The target is a perlucin-like protein from the clam Mya arenaria: MNNIFGLLLLFMTLTGCWATNCQDNFLAFHGSCYLFGDIQLSFYEAEHYCNQHDAHLVHVDDSLEGDFLKEHLRHLKPFDLWWMGLTDEIAEGHFVWTDDNTPAQYTDWHASQPNGGVEDCVVFAAYFGFQWGDLDCTAKENFICEIQSGEAEVVG

The starting design is an 89-residue minibinder: MEKEELIEIMEIIIEILESTEFDDEEDERTARRMILFPNVSIKELEKIDSEELKRYIISSLKLMLEFLEEKTEEYKEIIEELKEILAKQ

The two are predicted to dock like this:
């Protein structure tokens, strides 16, 4: 009888019960929490929505995160467009992440993108295989909020 | 499948989506968003003829044809024929 609690604890550790602790409706991946907003909003409305949830529009750091998001979006809404937190609003032609004002180092632009316009904002675009495209920031699209590693425990 | 053949299939699907009236307003909105995919994909294939791009397009067109088959009785014979053509890919 005493070993049943030990076996339960061992089972929990082997199954990864230490996964990222995300608030309700957020999906955990590699220490970040993601909310997939299926209410079509402009870029700035979406940014505001994410901020109200102590999150920000998604900041894509690398291909591991990018590939996870693309695959998830393919299954979730295969024909939709999704805002990320990237824009050239401050300096035309210079895309920066709105959560920390850093220039994008990792990018996944579709070959024909970015293709111009003033004050463009960035989407995962279904018609580009969820590679990146730029749109007018006033377009109403779905969006992804993120709480990054370490940020997820601040609210808790 | 050659890009010209795939473009012809996409043009047919665009015509079906444009010409079909859906009873449900939600289905009508879905169709209007869905039609963006083949319109952009034709332009992309004209630029770059890639087997990876073609596979992605084919898998997406299969999803569109499933939607059309489920949501309308219009064009049933051509929808079934297109599904058979794409299934061989």
């Amino acid at each position: 009888m005493n070993n049943i609690f030990g076996l339960l604890l061992l089972f929990m550790t082997l199954t990864g019960c230490w996964a990222t602790n995300c608030q309700d409706n957020f999906l955990a991946f590699h220490g970040s929490c993601y909310l997939f907003g299926d209410i079509q909003l402009s870029f700035y409305e979406a940014e505001h929505y994410c901020n109200q949830h102590d999150a920000h529009l998604v900041h894509v750091d690398d291909s591991l995160e990018g590939d996870f998001l693309k695959e998830h979006l393919r299954h979730l809404k295969p024909f939709d467009l999704w805002w990320m937190g990237l824009t050239d609003e401050i300096a035309e032609g210079h895309f920066v992440w709105t959560d920390d004002n850093t220039p994008a180092q990792y990018t996944d632009w579709h070959a024909s993108q970015p293709n111009g316009g003033v004050e463009d904002c960035v989407v995962f675009a279904a018609y580009f295989g969820f590679q990146w495209g730029d749109l007018d920031c006033t377009a109403k699209e779905n969006f992804i909020c993120e709480i990054q590693s370490g940020e997820a425990e601040v609210v808790g | 499948m050659e890009k010209e053949e795939l473009i012809e299939i996409m043009e047919i699907i665009i015509e079906i989506l444009e010409s079909t009236e859906f009873d449900d307003e939600e289905d009508e909105r879905t169709a209007r968003r869905m039609i963006l995919f083949p319109n952009v994909s034709i332009k992309e294939l004209e630029k770059i003829d890639s087997e990876e791009l073609k596979r992605y397009i084919i898998s997406s067109l299969k999803l569109m044809l499933e939607f059309l088959e489920e949501k309308t009785e219009e064009y049933k014979e051509i929808i079934e024929e297109l599904k058979e053509i794409l299934a061989k890919q």

The site is mostly loops. Target Pro78 and Phe79 offer a hydrophobic patch, with Ala126, Tyr127, Phe128 and Gly129 alongside and Arg74, Lys77, Asp80, His110 and Glu141 nearby. The binder meets it with helices 2 and 3. Every structure and verdict here is a computed view of the interface, not a lab result. Each round is compared with the baseline, the best design so far.

## Round 1: L36E

Is L36E beneficial, detrimental or neutral? Beneficial, the prediction says. Binder Leu36, in helix 2, only grazes target Tyr127, whereas glutamate packs against it. Binder Glu26 also gains a salt bridge to target Lys77. A side chain with a charged tip may suit this spot better than a purely greasy one. Glu36 joins the baseline.

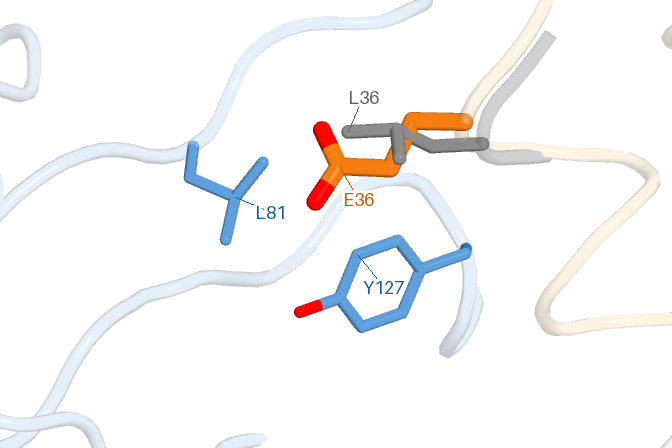
L36E near target Leu81 and Tyr127, with the old side chain gray, the new one orange and target residues blue. In every panel, a dashed line is a polar contact in that particular model; only those that persist from model to model count as bonds in the text.

## Round 2: T30Q

Is T30Q harmful or helpful? Helpful, apparently, in the model. Neither side chain makes lasting contact with the target from this helix 2 position, so the effect seems indirect. Glutamine favors helices more than threonine does, which may matter. Binder Arg29 gains a salt bridge to target Asp80, though it also nears the like-charged Lys77, and binder Ser60 gains a hydrogen bond to target Arg74. Some packing on target Ala126 and Tyr127 is lost. Gln30 stays.

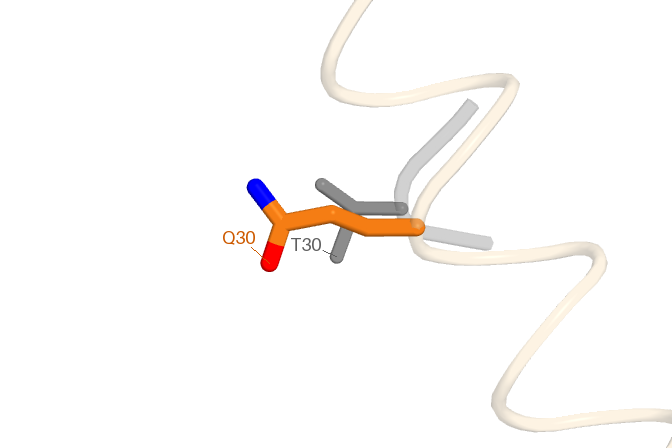
T30Q, with no target residue close enough to draw.

## Round 3: E26Q and M34W

Do E26Q and M34W together hurt binding? Yes, predicted binding suffers badly. The variant has no reliable placement on the target. In the baseline's helix 2, Glu26 pairs with target Lys77, despite lying near Asp80, and Met34 rests on target Phe79. Removing the charge or crowding that ring with tryptophan could each be responsible. Both replacements are dropped.

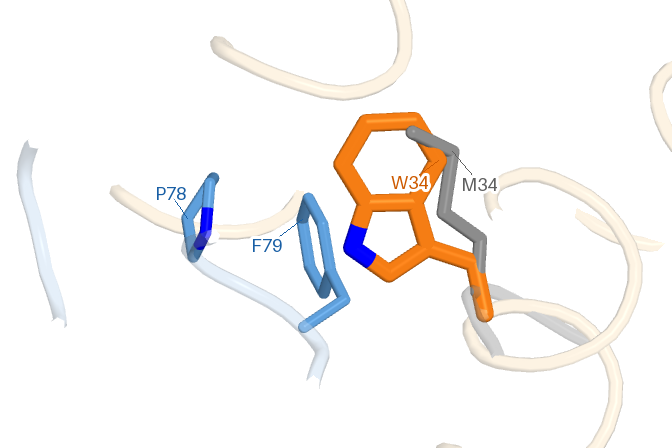
M34W near target Pro78 and Phe79, with the variant laid onto the earlier design's pose.

## Round 4: F37I

After F37I, how well is the binder expected to bind? Probably less well than before. Binder Phe37, in helix 2, packs on target Phe79 and Tyr127. Isoleucine reaches both, plus Ala126, but binder Tyr56 and Ser60 lose their hydrogen bonds to target Arg74, and Ser60 leaves Phe79. A broad ring probably seats the binder between the two target aromatics better than a short, branched chain. Phe37 remains.

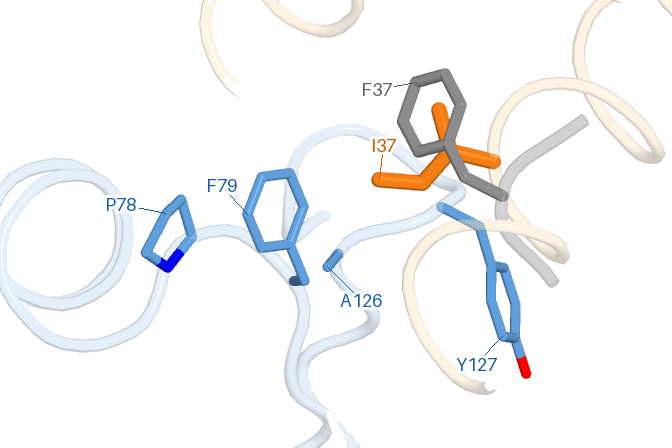
F37I among target Pro78, Phe79, Ala126 and Tyr127.

## Round 5: F37H and S60Q

Does the variant with F37H and S60Q still hold onto the target as well? No, its predicted hold is far weaker. Binder His37 keeps phenylalanine's packing partners, adds target Ala126 and hydrogen-bonds to its backbone. In helix 3, Gln60 still touches target Phe79 but lacks serine's bond to Arg74, and binder Tyr56 and Ser59 lose theirs too. The more polar ring or the longer side chain at 60 could be the cause. Neither is kept.

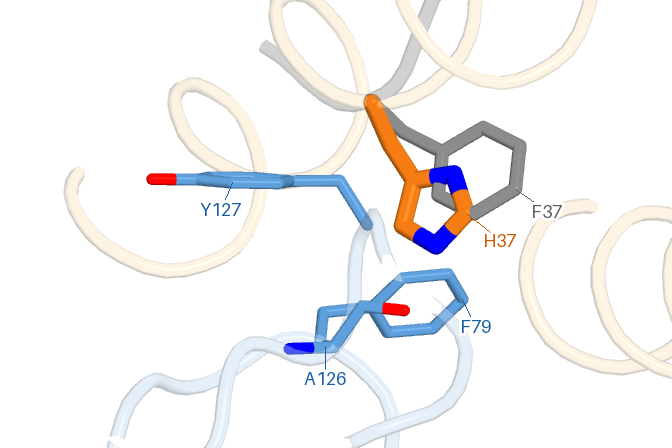
F37H beside target Phe79, Ala126 and Tyr127.

## Round 6: E44D and Y56R

Which label fits E44D with Y56R: beneficial, detrimental or neutral? Strongly detrimental, by prediction. No dependable binding position emerges. In the baseline, binder Glu44 packs on target His110, while Tyr56 in helix 3 touches target Arg74 and Gly129 and hydrogen-bonds to Arg74 and the Ala126 backbone. Aspartate shortens the reach, and arginine would bring a positive charge close to Arg74. Either could do harm, and the baseline stands.

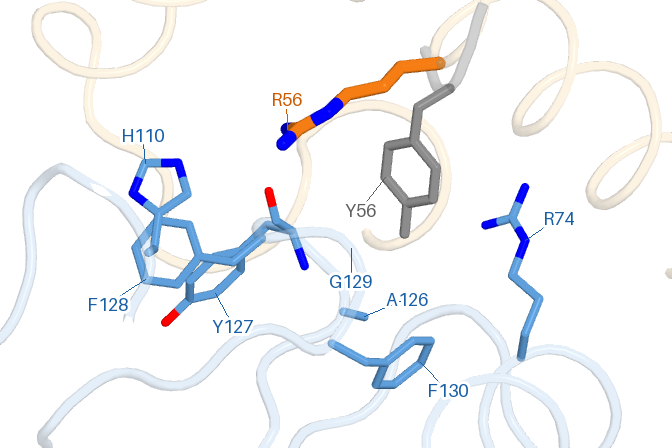
Y56R near target Arg74, His110 and Ala126 through Phe130, with the variant laid onto the earlier design's pose.

## Round 7: S60N

Is S60N alone harmful or helpful? Very harmful, the prediction suggests. Asparagine keeps serine's packing on target Phe79 but not its hydrogen bond to Arg74. Binder Tyr56 also loses Arg74, and Phe37 comes off Phe79. In this baseline, the larger side chain may disturb how the helices share that ring. Serine stays.

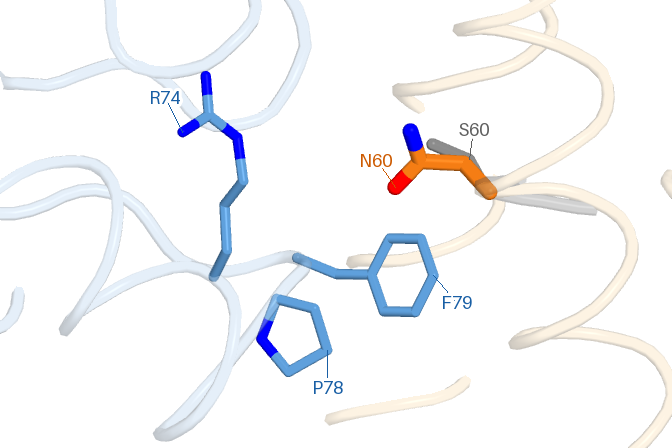
S60N beside target Arg74, Pro78 and Phe79.

## Round 8: R33K, S50D, L53R and E73D

Do R33K, S50D, L53R and E73D hurt binding? No, together they are predicted to help. Binder Lys33, in helix 2, preserves arginine's packing on target Phe79 and salt bridge to Glu141. Arg53, in helix 3, hydrogen-bonds to the backbone of target Tyr127, where leucine had no steady contact. Binder loop positions 50 and 73 stay off the interface. Binder Glu36 and Phe37 regain packing on target Tyr127 and Ala126 respectively, while Ser60 loses its bond to Arg74. No single replacement can claim the gain, and all four go forward.

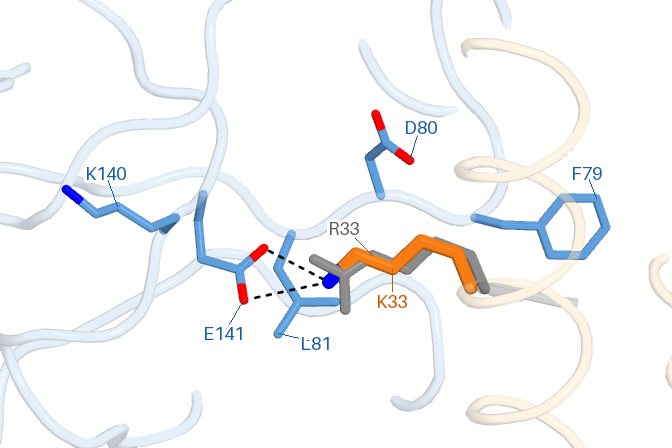
R33K near target Phe79, Asp80, Leu81, Lys140 and Glu141.

## Round 9: Y75F

How well should the binder bind after Y75F? Probably about as well as before. This binder loop position has no regular target contact with either ring, so the hydroxyl seems unimportant to the interface. The baseline keeps Tyr75.

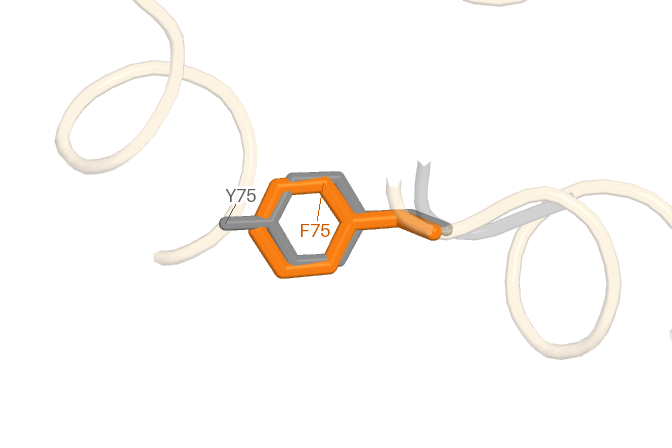
Y75F, with no target residue near enough to show.

## Round 10: S60N

On the updated baseline, does the S60N variant hold on as well? No, it is predicted to hold far less well. Serine and asparagine both pack on target Phe79, and this time there is no Arg74 bond at 60 to lose. Binder Phe37 again leaves Phe79, and loses target Ala126 too, suggesting that its displacement is the shared problem. The replacement is dropped.

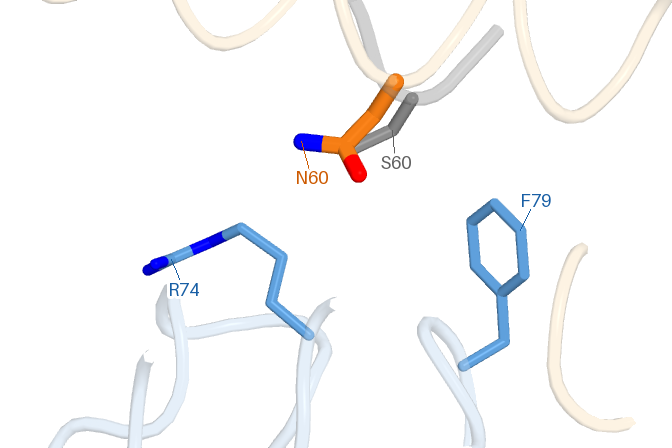
S60N next to target Arg74 and Phe79.

## Round 11: P38A and S60N

Is P38A with S60N beneficial, detrimental or neutral? The pair is predicted to be beneficial. Binder position 38 makes no steady target contact as proline or alanine, and Asn60 packs on target Phe79 as serine did. This time, though, binder Phe37 keeps its contacts.

Only P38A separates this variant from round 10, so it accounts for the rescue. Proline lacks the backbone hydrogen a helix needs, and removing it may let neighboring Phe37 settle in a way that accommodates Asn60. Whether alanine would help alone is untested. Both enter the baseline.

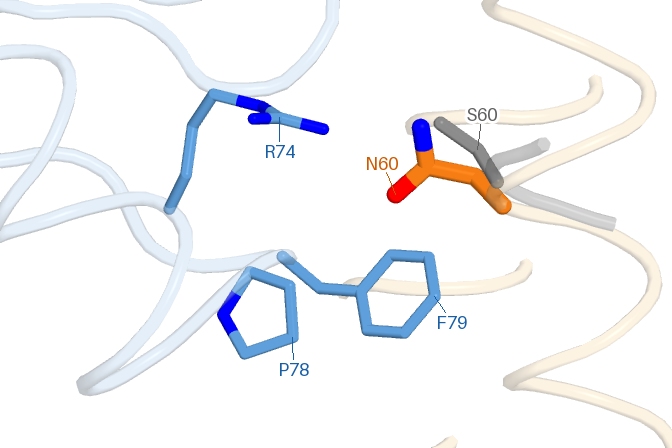
S60N with target Arg74, Pro78 and Phe79.

## Round 12: E26Y

Is E26Y helpful or harmful? Harmful, according to the model. Binder Glu26's salt bridge to target Lys77 becomes a hydrogen bond from tyrosine, and binder Gln30 loses a hydrogen bond it has by now formed with target Asp80. A neutral hydroxyl is probably a poorer partner for lysine than a carboxylate. Glu26 stays.

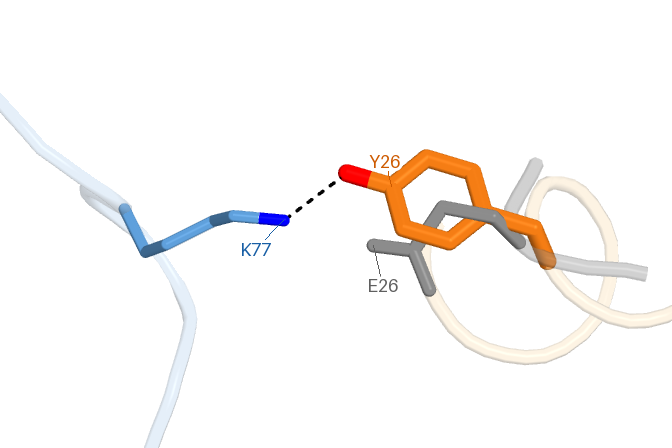
E26Y beside target Lys77.

## Round 13: F37W

Does F37W hurt binding? No, predicted binding is essentially unchanged. Tryptophan covers the same target Phe79, Ala126 and Tyr127, adding a hydrogen bond to the Ala126 backbone. That may be offset as binder Arg53 and Tyr56 lose their backbone bonds to the same target loop and Glu44 stops packing on target His110. Phenylalanine is retained.

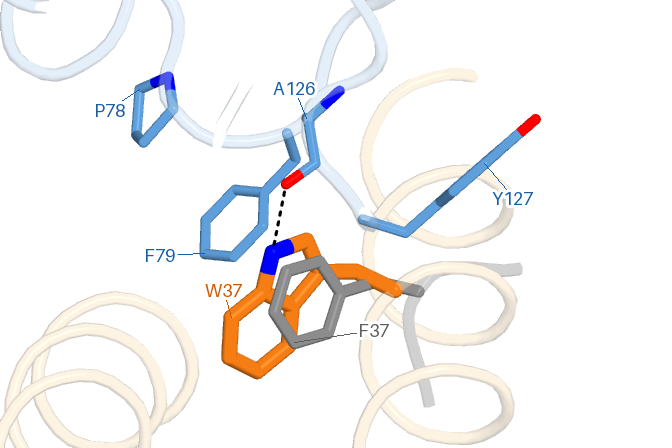
F37W among target Pro78, Phe79, Ala126 and Tyr127.

## Round 14: E36R and Y56S

After E36R and Y56S, how well is the binder expected to bind? Probably far less well. Binder Arg36 keeps glutamate's packing on target Tyr127, adds Leu81 and forms a salt bridge with Glu141. But Ser56 gives up tyrosine's contacts with target Gly129 and the Ala126 backbone, and binder Glu26 loses target Lys77. Losing the tyrosine is a plausible cause, though the two replacements cannot be separated. Both are discarded.

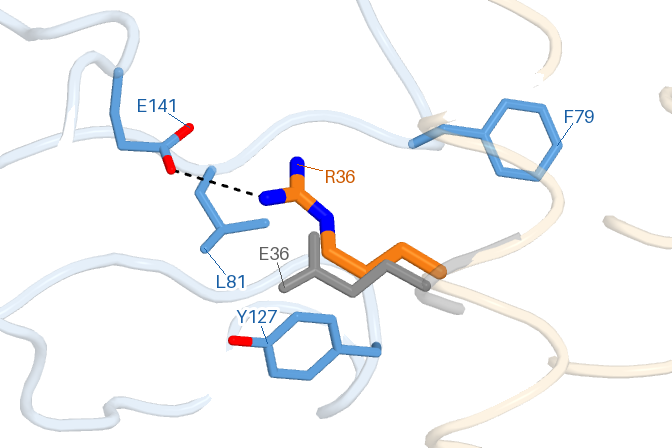
E36R near target Phe79, Leu81, Tyr127 and Glu141.

## Round 15: R53M

Does the R53M variant hold on as well as the baseline? Yes, about as well, in the prediction. Methionine drops binder Arg53's hydrogen bond to the target Tyr127 backbone and makes no steady contact of its own, so that bond appears dispensable. The baseline keeps arginine.

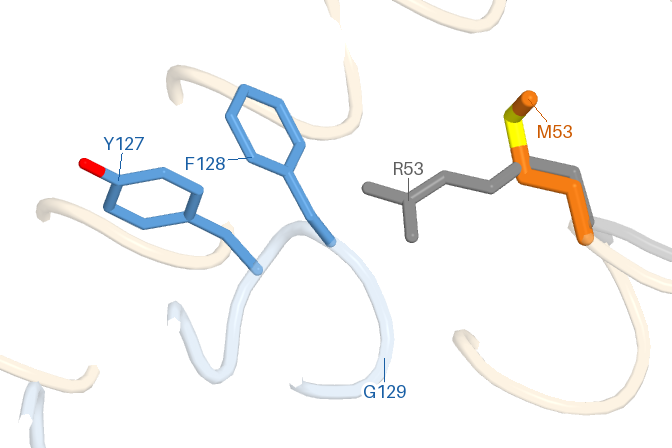
R53M near target Tyr127, Phe128 and Gly129.

## What this target wants

The best design is the one from round 11: MEKEELIEIMEIIIEILESTEFDDEEDERQARKMIEFANVSIKELEKIDDEERKRYIISNLKLMLEFLEEKTDEYKEIIEELKEILAKQ

It carries T30Q, R33K, L36E, P38A, S50D, L53R, S60N and E73D. Its interface is confidently modelled, and it is predicted to bind far better than the start.

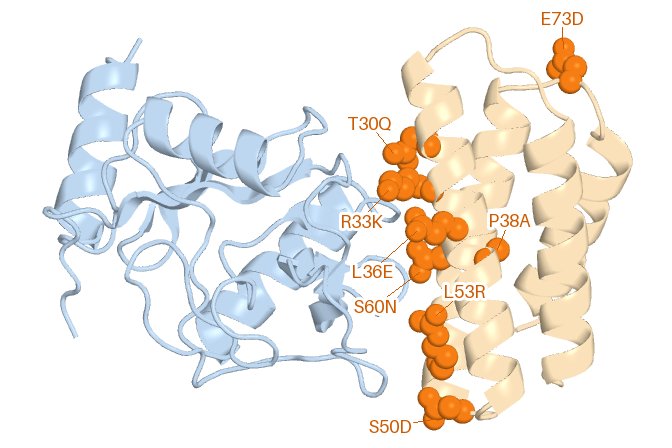
The final complex, with the target pale blue, the binder pale orange and side chains that differ from the start as orange spheres.

The predictions favor surrounding target Phe79 with hydrophobic surface, supplied here by binder Met34, Phe37, Leu63, Met64 and the stem of Lys33. Binder position 37, which also reaches target Ala126 and Tyr127, does best with a large aromatic, either phenylalanine or tryptophan. Binder Glu36 and Val40 add packing on Tyr127, and Tyr56 grips the same target loop.

Around that core, the predictions favor complementary charges: binder Glu26 for target Lys77, Arg29 for Asp80, and a positive residue at 33 for Glu141. Binder Gln30 and Glu44 add hydrogen bonds to target Asp80 and His110 respectively, while binder positions 53 and 75 tolerate the alternatives tried.

They argue against isoleucine at binder position 37, tyrosine at 26, and asparagine at 60 while proline remains at 38. Replacing Met34 or Tyr56 also looks risky, although each was changed only alongside another residue.